How can a small protein grip a surface that mixes greasy side chains with polar amides and backbone groups? It must cover the former without stranding the latter away from water and hydrogen-bond partners. Here a 68-residue minibinder faces that problem on a DUF6969 domain-containing protein from an unclassified Acidiphilium. All structures and binding effects below are computed, not measured.

Target: MSGWRFFYHAHAVRERLRAEHGHFHIFTPGPAGGMGFTHLIGISVDVQGLPIRLFTTNRWVTDEAWQPAAAIGRRVLRPRLAGASPGDVACWLENLVVLFAPDIVALLYARDARMGSGIGPGDRRFEDRRLRIPSQTRVSLAAALRRLAAA

Starting binder: MKVTEKEVEEVYEAYKEFMKYYFELAEIAAKGDDDDDDFKERYKKTLKKVIKAVKKFNKKLQKVLRKA

Structure prediction before any mutation:
Amino acid sequence: MSGWRFFYHAHAVRERLRAEHGHFHIFTPGPAGGMGFTHLIGISVDVQGLPIRLFTTNRWVTDEAWQPAAAIGRRVLRPRLAGASPGDVACWLENLVVLFAPDIVALLYARDARMGSGIGPGDRRFEDRRLRIPSQTRVSLAAALRRLAAA
Amino acid sequence: MKVTEKEVEEVYEAYKEFMKYYFELAEIAAKGDDDDDDFKERYKKTLKKVIKAVKKFNKKLQKVLRKA
Repeated sequence: MSGWRFFYHAHAVRERLRAEHGHFHIFTPGPAGGMGFTHLIGISVDVQGLPIRLFTTNRWVTDEAWQPAAAIGRRVLRPRLAGASPGDVACWLENLVVLFAPDIVALLYARDARMGSGIGPGDRRFEDRRLRIPSQTRVSLAAALRRLAAA
Repeated sequence: MKVTEKEVEEVYEAYKEFMKYYFELAEIAAKGDDDDDDFKERYKKTLKKVIKAVKKFNKKLQKVLRKA
């Protein structure tokens, strides 16, 4: 059983004037023995559905069960969304995660660096509304595919 | 084996085709009435196109990823 899940959030029309239609949130299972999910990555798409941005979020944004990059980073190489429905769409997202794996891993570590050292479960930084997206980067499907051809 | 430029182009075009039908499906769902038989048929027909297109994309991308 994968335990991973995802959902899509479309922006209001006014927000789409920034060329972003919406974004997917992808979650991996939370800490062992607990209930919940850890936010792995957000994938923004434009009005054509092309991926344009990868981003992480602070804990409050999705009310996730937080895990450090070191605990979840290796999961990027073997995403397990196949148990989520519909399965072919889940496979599509798995393939995007694998395609962008180096970027996602880097963003997870950058997220943790932005949150700072010594952060524990009750830290006020997790509730800081001014810190919504600790790390993000622009991406392109075409550029990612060309990197594979150049390798 | 080496990933070719033609394979890259095919993956990119398959992605665009999938997203075209995926957003079309979302438009049907946003305008439709669950109790309308015409809505149900249009939704089902478009969903079949979505599934066919995403399977094509997945197959092409997985082949490229295995080569990399």

Each mutant is compared with the parent sequence, the best binder so far.

## Mutant 1

Q: What does Y15W, in the binder's first helix, do?

A: Predicted affinity falls, and no reliable pose emerges. Tyr15 hydrogen-bonds to the target's Gly49 backbone and packs against Leu50, Pro51, Trp92, Leu96 and Leu141. Tryptophan is bulkier and lacks the hydroxyl, so it probably fits poorly.

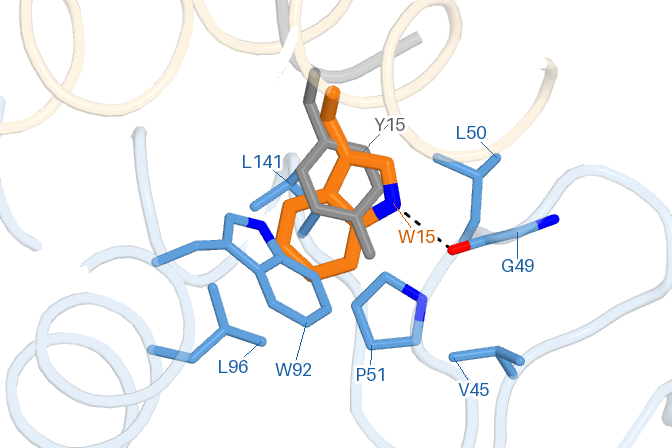
Y15W near target Gly49 and Trp92, with the old side chain gray, the new one orange and target residues blue. Here and below, any dashes link polar atoms that lie close in one sampled model; a bond that most other predictions lack is treated as absent in the text.

## Mutant 2

Q: How does L61D fare in the second helix?

A: It lowers predicted affinity. Leu61 rests against the target's Asn95, while the mutant cannot be placed confidently. Despite that polar neighbor, the position seems to need nonpolar bulk.

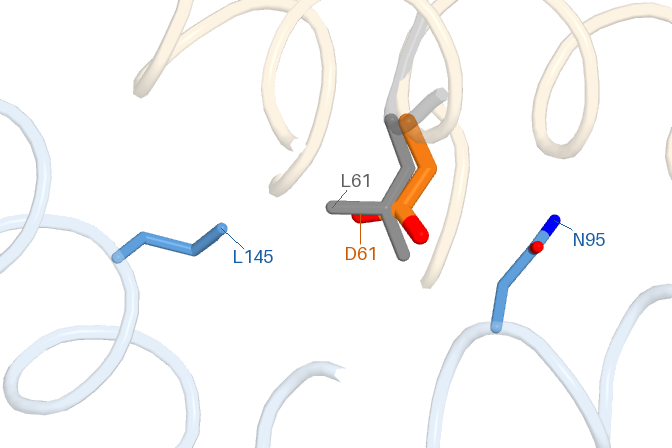
L61D with target Asn95 and Leu145.

## Mutant 3

Q: What follows from Y15M together with A68M, at the binder's C-terminus?

A: Predicted affinity drops. Met15 keeps much of tyrosine's packing but loses the target's Leu96 and the Gly49 hydrogen bond. Met68 touches target Leu148, as alanine does. The losses at position 15 are a plausible cause, though neither mutation is tested alone.

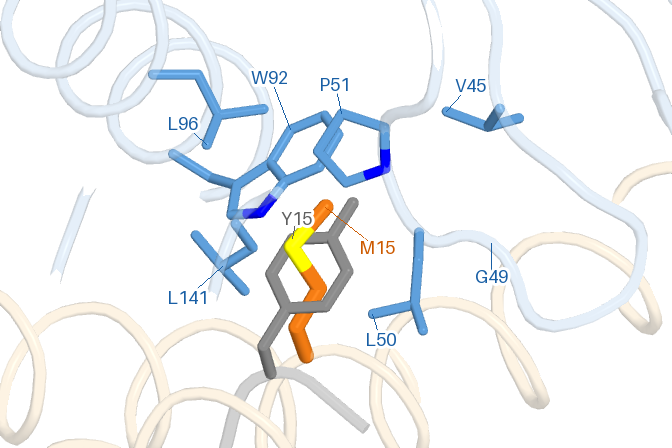
Y15M amid target Gly49, Leu50, Trp92 and Leu96.

## Mutant 4

Q: What is the effect of F18L in the first helix?

A: Predicted affinity falls. Phe18 lies against the target's Trp92, and with leucine the pose becomes uncertain. A flat aromatic ring may suit the indole better than a branched chain does.

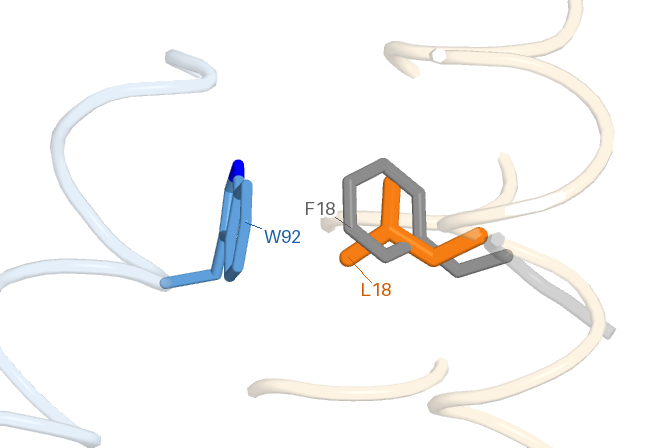
F18L beside target Trp92.

## Mutant 5

Q: How does L65F fare, late in the second helix?

A: Predicted affinity rises, and L65F is carried forward. Leu65 touches the target's Val98 and Leu99; Phe65 also reaches Asn95 and Leu148, apparently covering this largely hydrophobic patch more fully. Elsewhere, binder Glu5 gains a salt bridge to target Arg146.

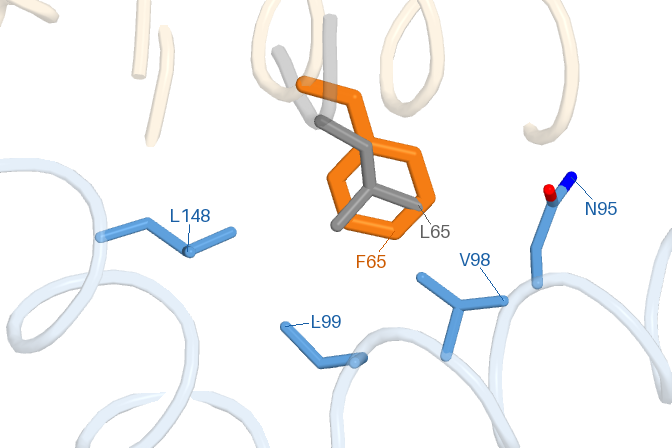
L65F with target Asn95, Val98, Leu99 and Leu148.

## Mutant 6

Q: What happens with F18V and K55R, one in each helix?

A: The pair lowers predicted affinity. Val18 still touches the target's Trp92, and Arg55 adds a salt bridge to lysine's packing on Asp88. However, binder Asn58 loses its hydrogen bonds to the Asp88 and Trp92 backbones. Losing the ring at 18 may also matter, as with F18L.

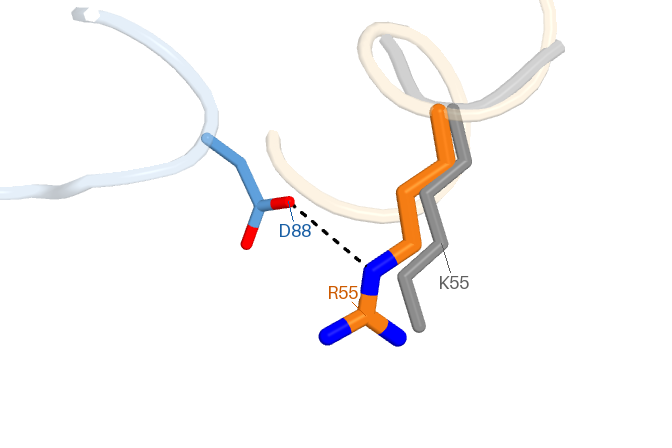
K55R beside target Asp88.

## Mutant 7

Q: What does L61H do in the second helix?

A: Predicted affinity falls sharply. Leucine's packing on target Asn95 gives way to an unreliable pose. Histidine, like aspartate, brings polar atoms and a different shape, and either could be the obstacle.

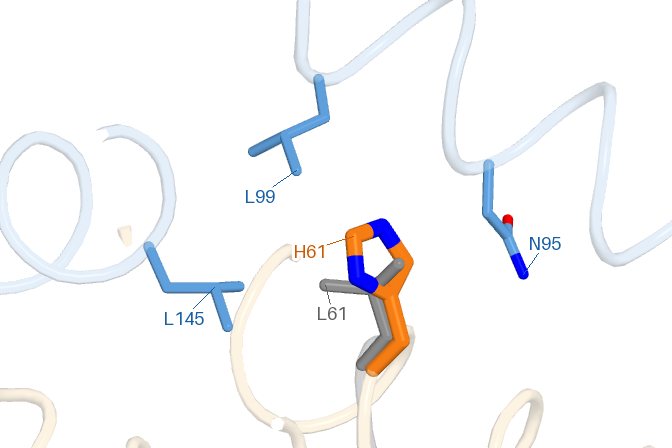
L61H with target Asn95, Leu99 and Leu145.

## Mutant 8

Q: How does M19S fare in the first helix?

A: Predicted affinity declines. Met19 packs against the target's Gly49 and Trp92, whereas serine instead hydrogen-bonds to the Gln48 backbone. The binder's Glu5 also loses its salt bridge. The new bond apparently cannot repay the lost contacts.

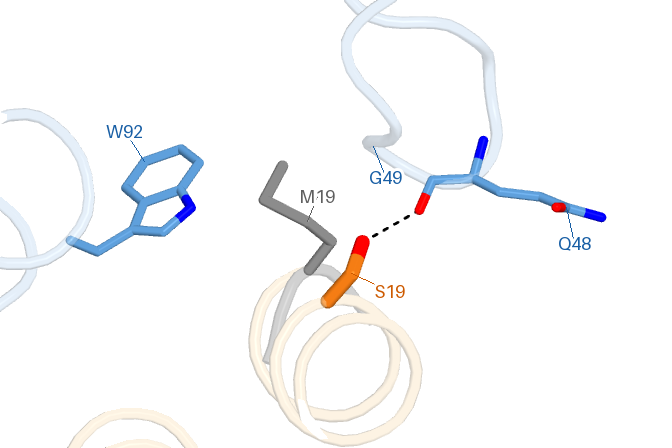
M19S near target Gln48, Gly49 and Trp92.

## Mutant 9

Q: What comes of V64L in the second helix?

A: Predicted affinity rises, so V64L joins the parent sequence. Val64 packs on the target's Leu148, yet Leu64 only grazes Leu145 and Leu148. Binder Ile51 newly meets target Pro86. These contacts hardly explain the gain; leucine's greater helix propensity may contribute.

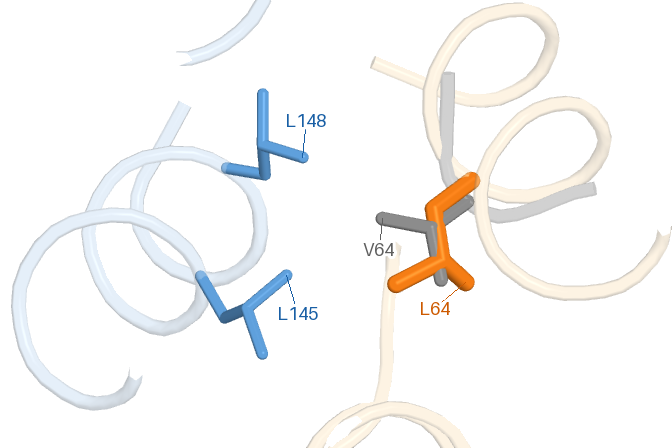
V64L near target Leu145 and Leu148.

## Mutant 10

Q: What do V3I, in the N-terminal loop, and V54G, in the second helix, do together?

A: They raise predicted affinity, and both are kept. In the parent sequence Val3 touches the target's Ala149; Ile3 reaches Leu148 too. Gly54 gives up valine's packing on target Asp88 and Trp92, while binder Tyr22 gains Trp92 and Met19 gains Phe24. Removing valine may let the first helix settle differently, but neither mutation can be credited alone.

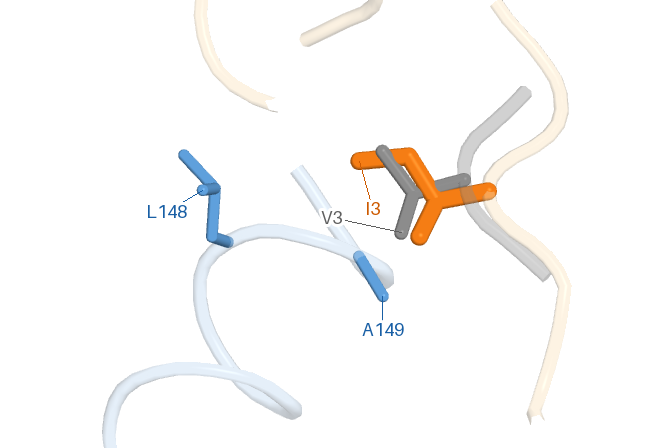
V3I with target Leu148 and Ala149.

## Mutant 11

Q: How does V11L, in the first helix, fare with L61A?

A: Predicted affinity plunges. Val11 packs on the target's Leu145 and Leu61 on Asn95, but the mutant has no dependable pose. Leucine may crowd one spot while alanine leaves a gap at the other.

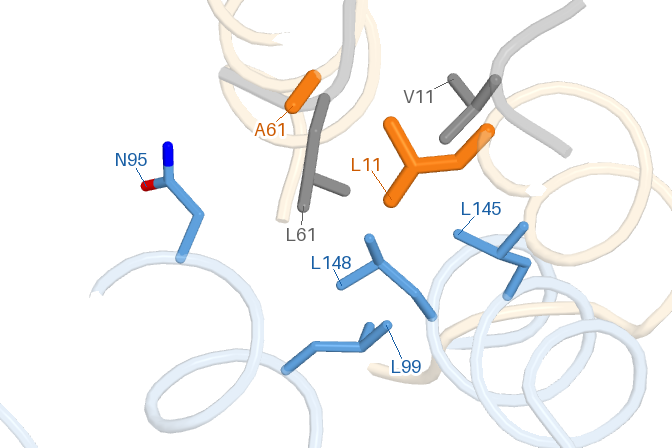
L61A and V11L, laid onto the parent sequence's pose, near target Asn95, Leu99, Leu145 and Leu148.

## Mutant 12

Q: What does the charge reversal E41K do in the second helix?

A: Predicted affinity is essentially unchanged, and the parent sequence stays. Neither glutamate nor lysine makes lasting contact with the target, which probably explains the indifference.

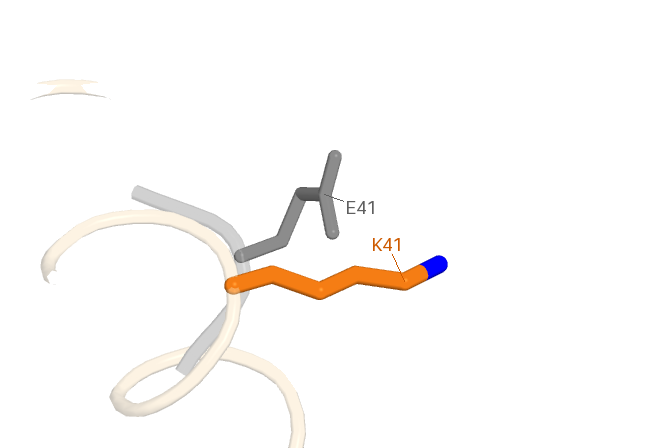
E41K, with no target residue close enough to draw.

## Mutant 13

Q: What happens when L64V and F65L restore the starting residues there?

A: Predicted affinity falls steeply. Either residue at 64 only brushes the target's Leu145 and Leu148. Leu65 keeps Leu99 but loses the ring's reach to Asn95, Val98 and Leu148. This agrees with the separate gains from L65F and V64L.

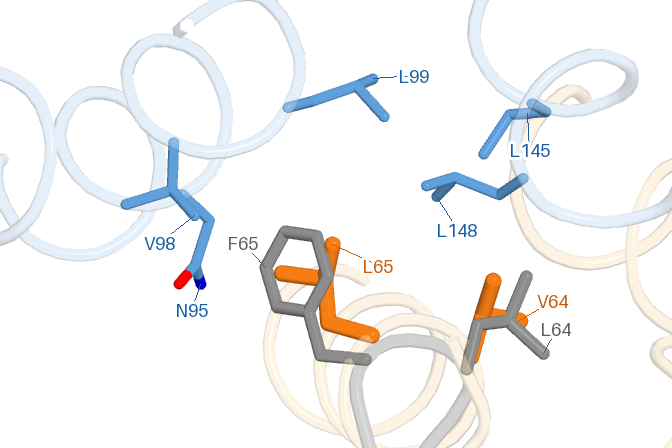
F65L and L64V near target Asn95, Val98, Leu99, Leu145 and Leu148.

## Mutant 14

Q: How do V11W and V50I, one in each helix, fare?

A: A large fall in predicted affinity follows, with no trustworthy pose. The binder's Val11 and Val50 pack on target Leu145 and Val89, respectively. Tryptophan is much the bigger change and may not fit, though V50I could contribute.

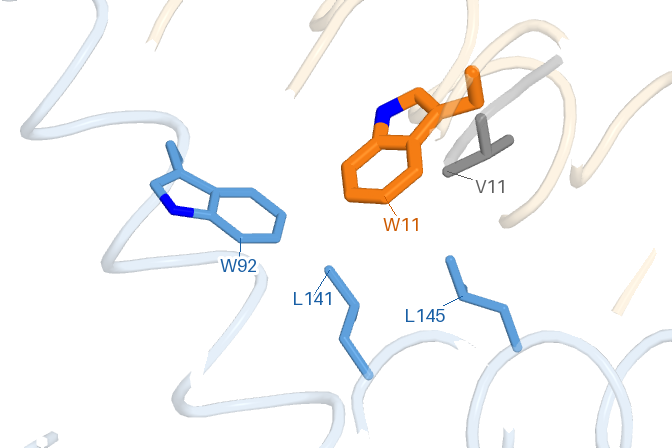
V11W near target Trp92, Leu141 and Leu145.

## Mutant 15

Q: What results from V11Q and Y22M, both in the first helix?

A: Predicted affinity drops sharply. Gln11 still touches the target's Leu145, but sets a polar amide against a hydrocarbon. Tyr22 spans target Phe24, Val89 and Trp92, whereas Met22 keeps only Val89. Either change could be costly.

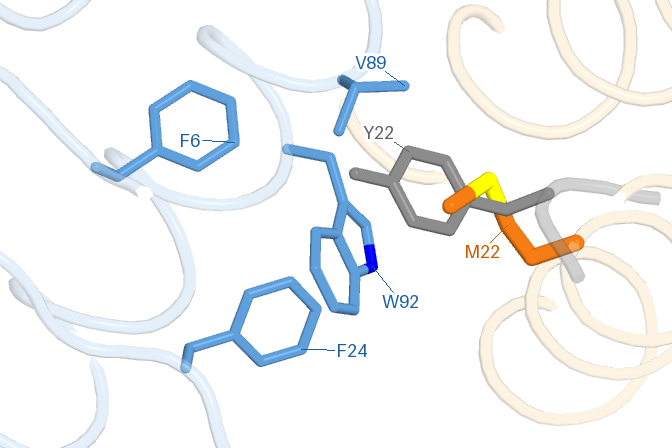
Y22M with target Phe6, Phe24, Val89 and Trp92.

## Mutant 16

Q: What do the first-helix neighbors Y22L and F23M do?

A: Predicted affinity falls. Leu22 retains the target's Trp92 but loses Phe24 and Val89. Position 23 trades target Tyr8, His21 and Gly49 for Val47 and Gln48. Both mutations remove rings from beside aromatic target residues, a likely cost that cannot be divided between them.

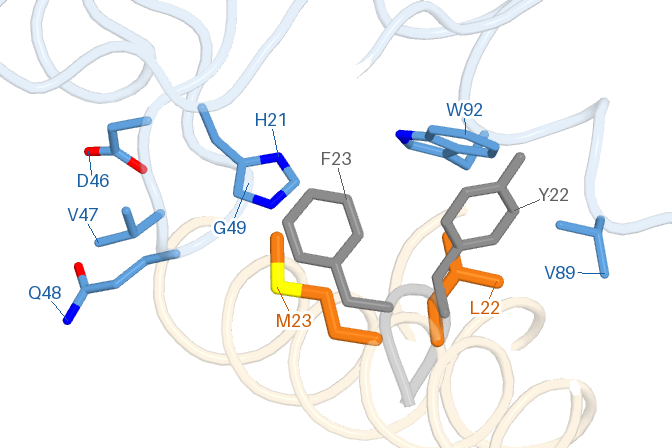
F23M and Y22L near target His21, Val47, Gln48, Gly49, Val89 and Trp92.

## What the target wants

The best design is mutant 10, carrying V3I, V54G, V64L and L65F. Its predicted affinity is far above the starting binder's, and its modelled interface is confident.

Final binder: MKITEKEVEEVYEAYKEFMKYYFELAEIAAKGDDDDDDFKERYKKTLKKVIKAGKKFNKKLQKLFRKA

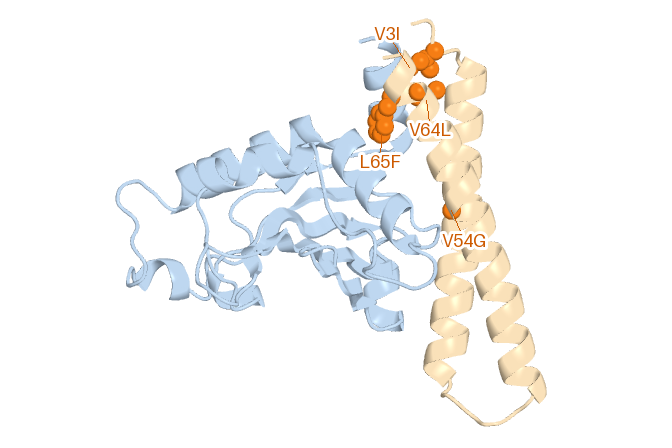
The final complex, with the target pale blue, the binder pale orange and side chains that differ from the start as orange spheres.

The predictions favor a mostly hydrophobic face around the target's Trp92, formed by binder Tyr15, Phe18, Met19, Tyr22 and Phe57. Position 15 suits tyrosine, which combines packing with a hydrogen bond to target Gly49. Position 18 suits an aromatic ring and 19 a long nonpolar chain. Rings also seem preferable at 22 and 23, although the evidence comes from paired mutations.

On the second helix, the predictions favor leucine at 61 and 64, and phenylalanine at 65 to span the target's Asn95, Val98, Leu99 and Leu148. Binder Asn58 and Gln62, never mutated, supply hydrogen bonds to Asn95. Ile3 and Gly54 are favored as a pair.

The predictions argue against polar residues at 61 and against giving up packing for a new hydrogen bond or salt bridge. Enlarging the binder's Val11 or making it polar also looks risky, though it is never changed alone.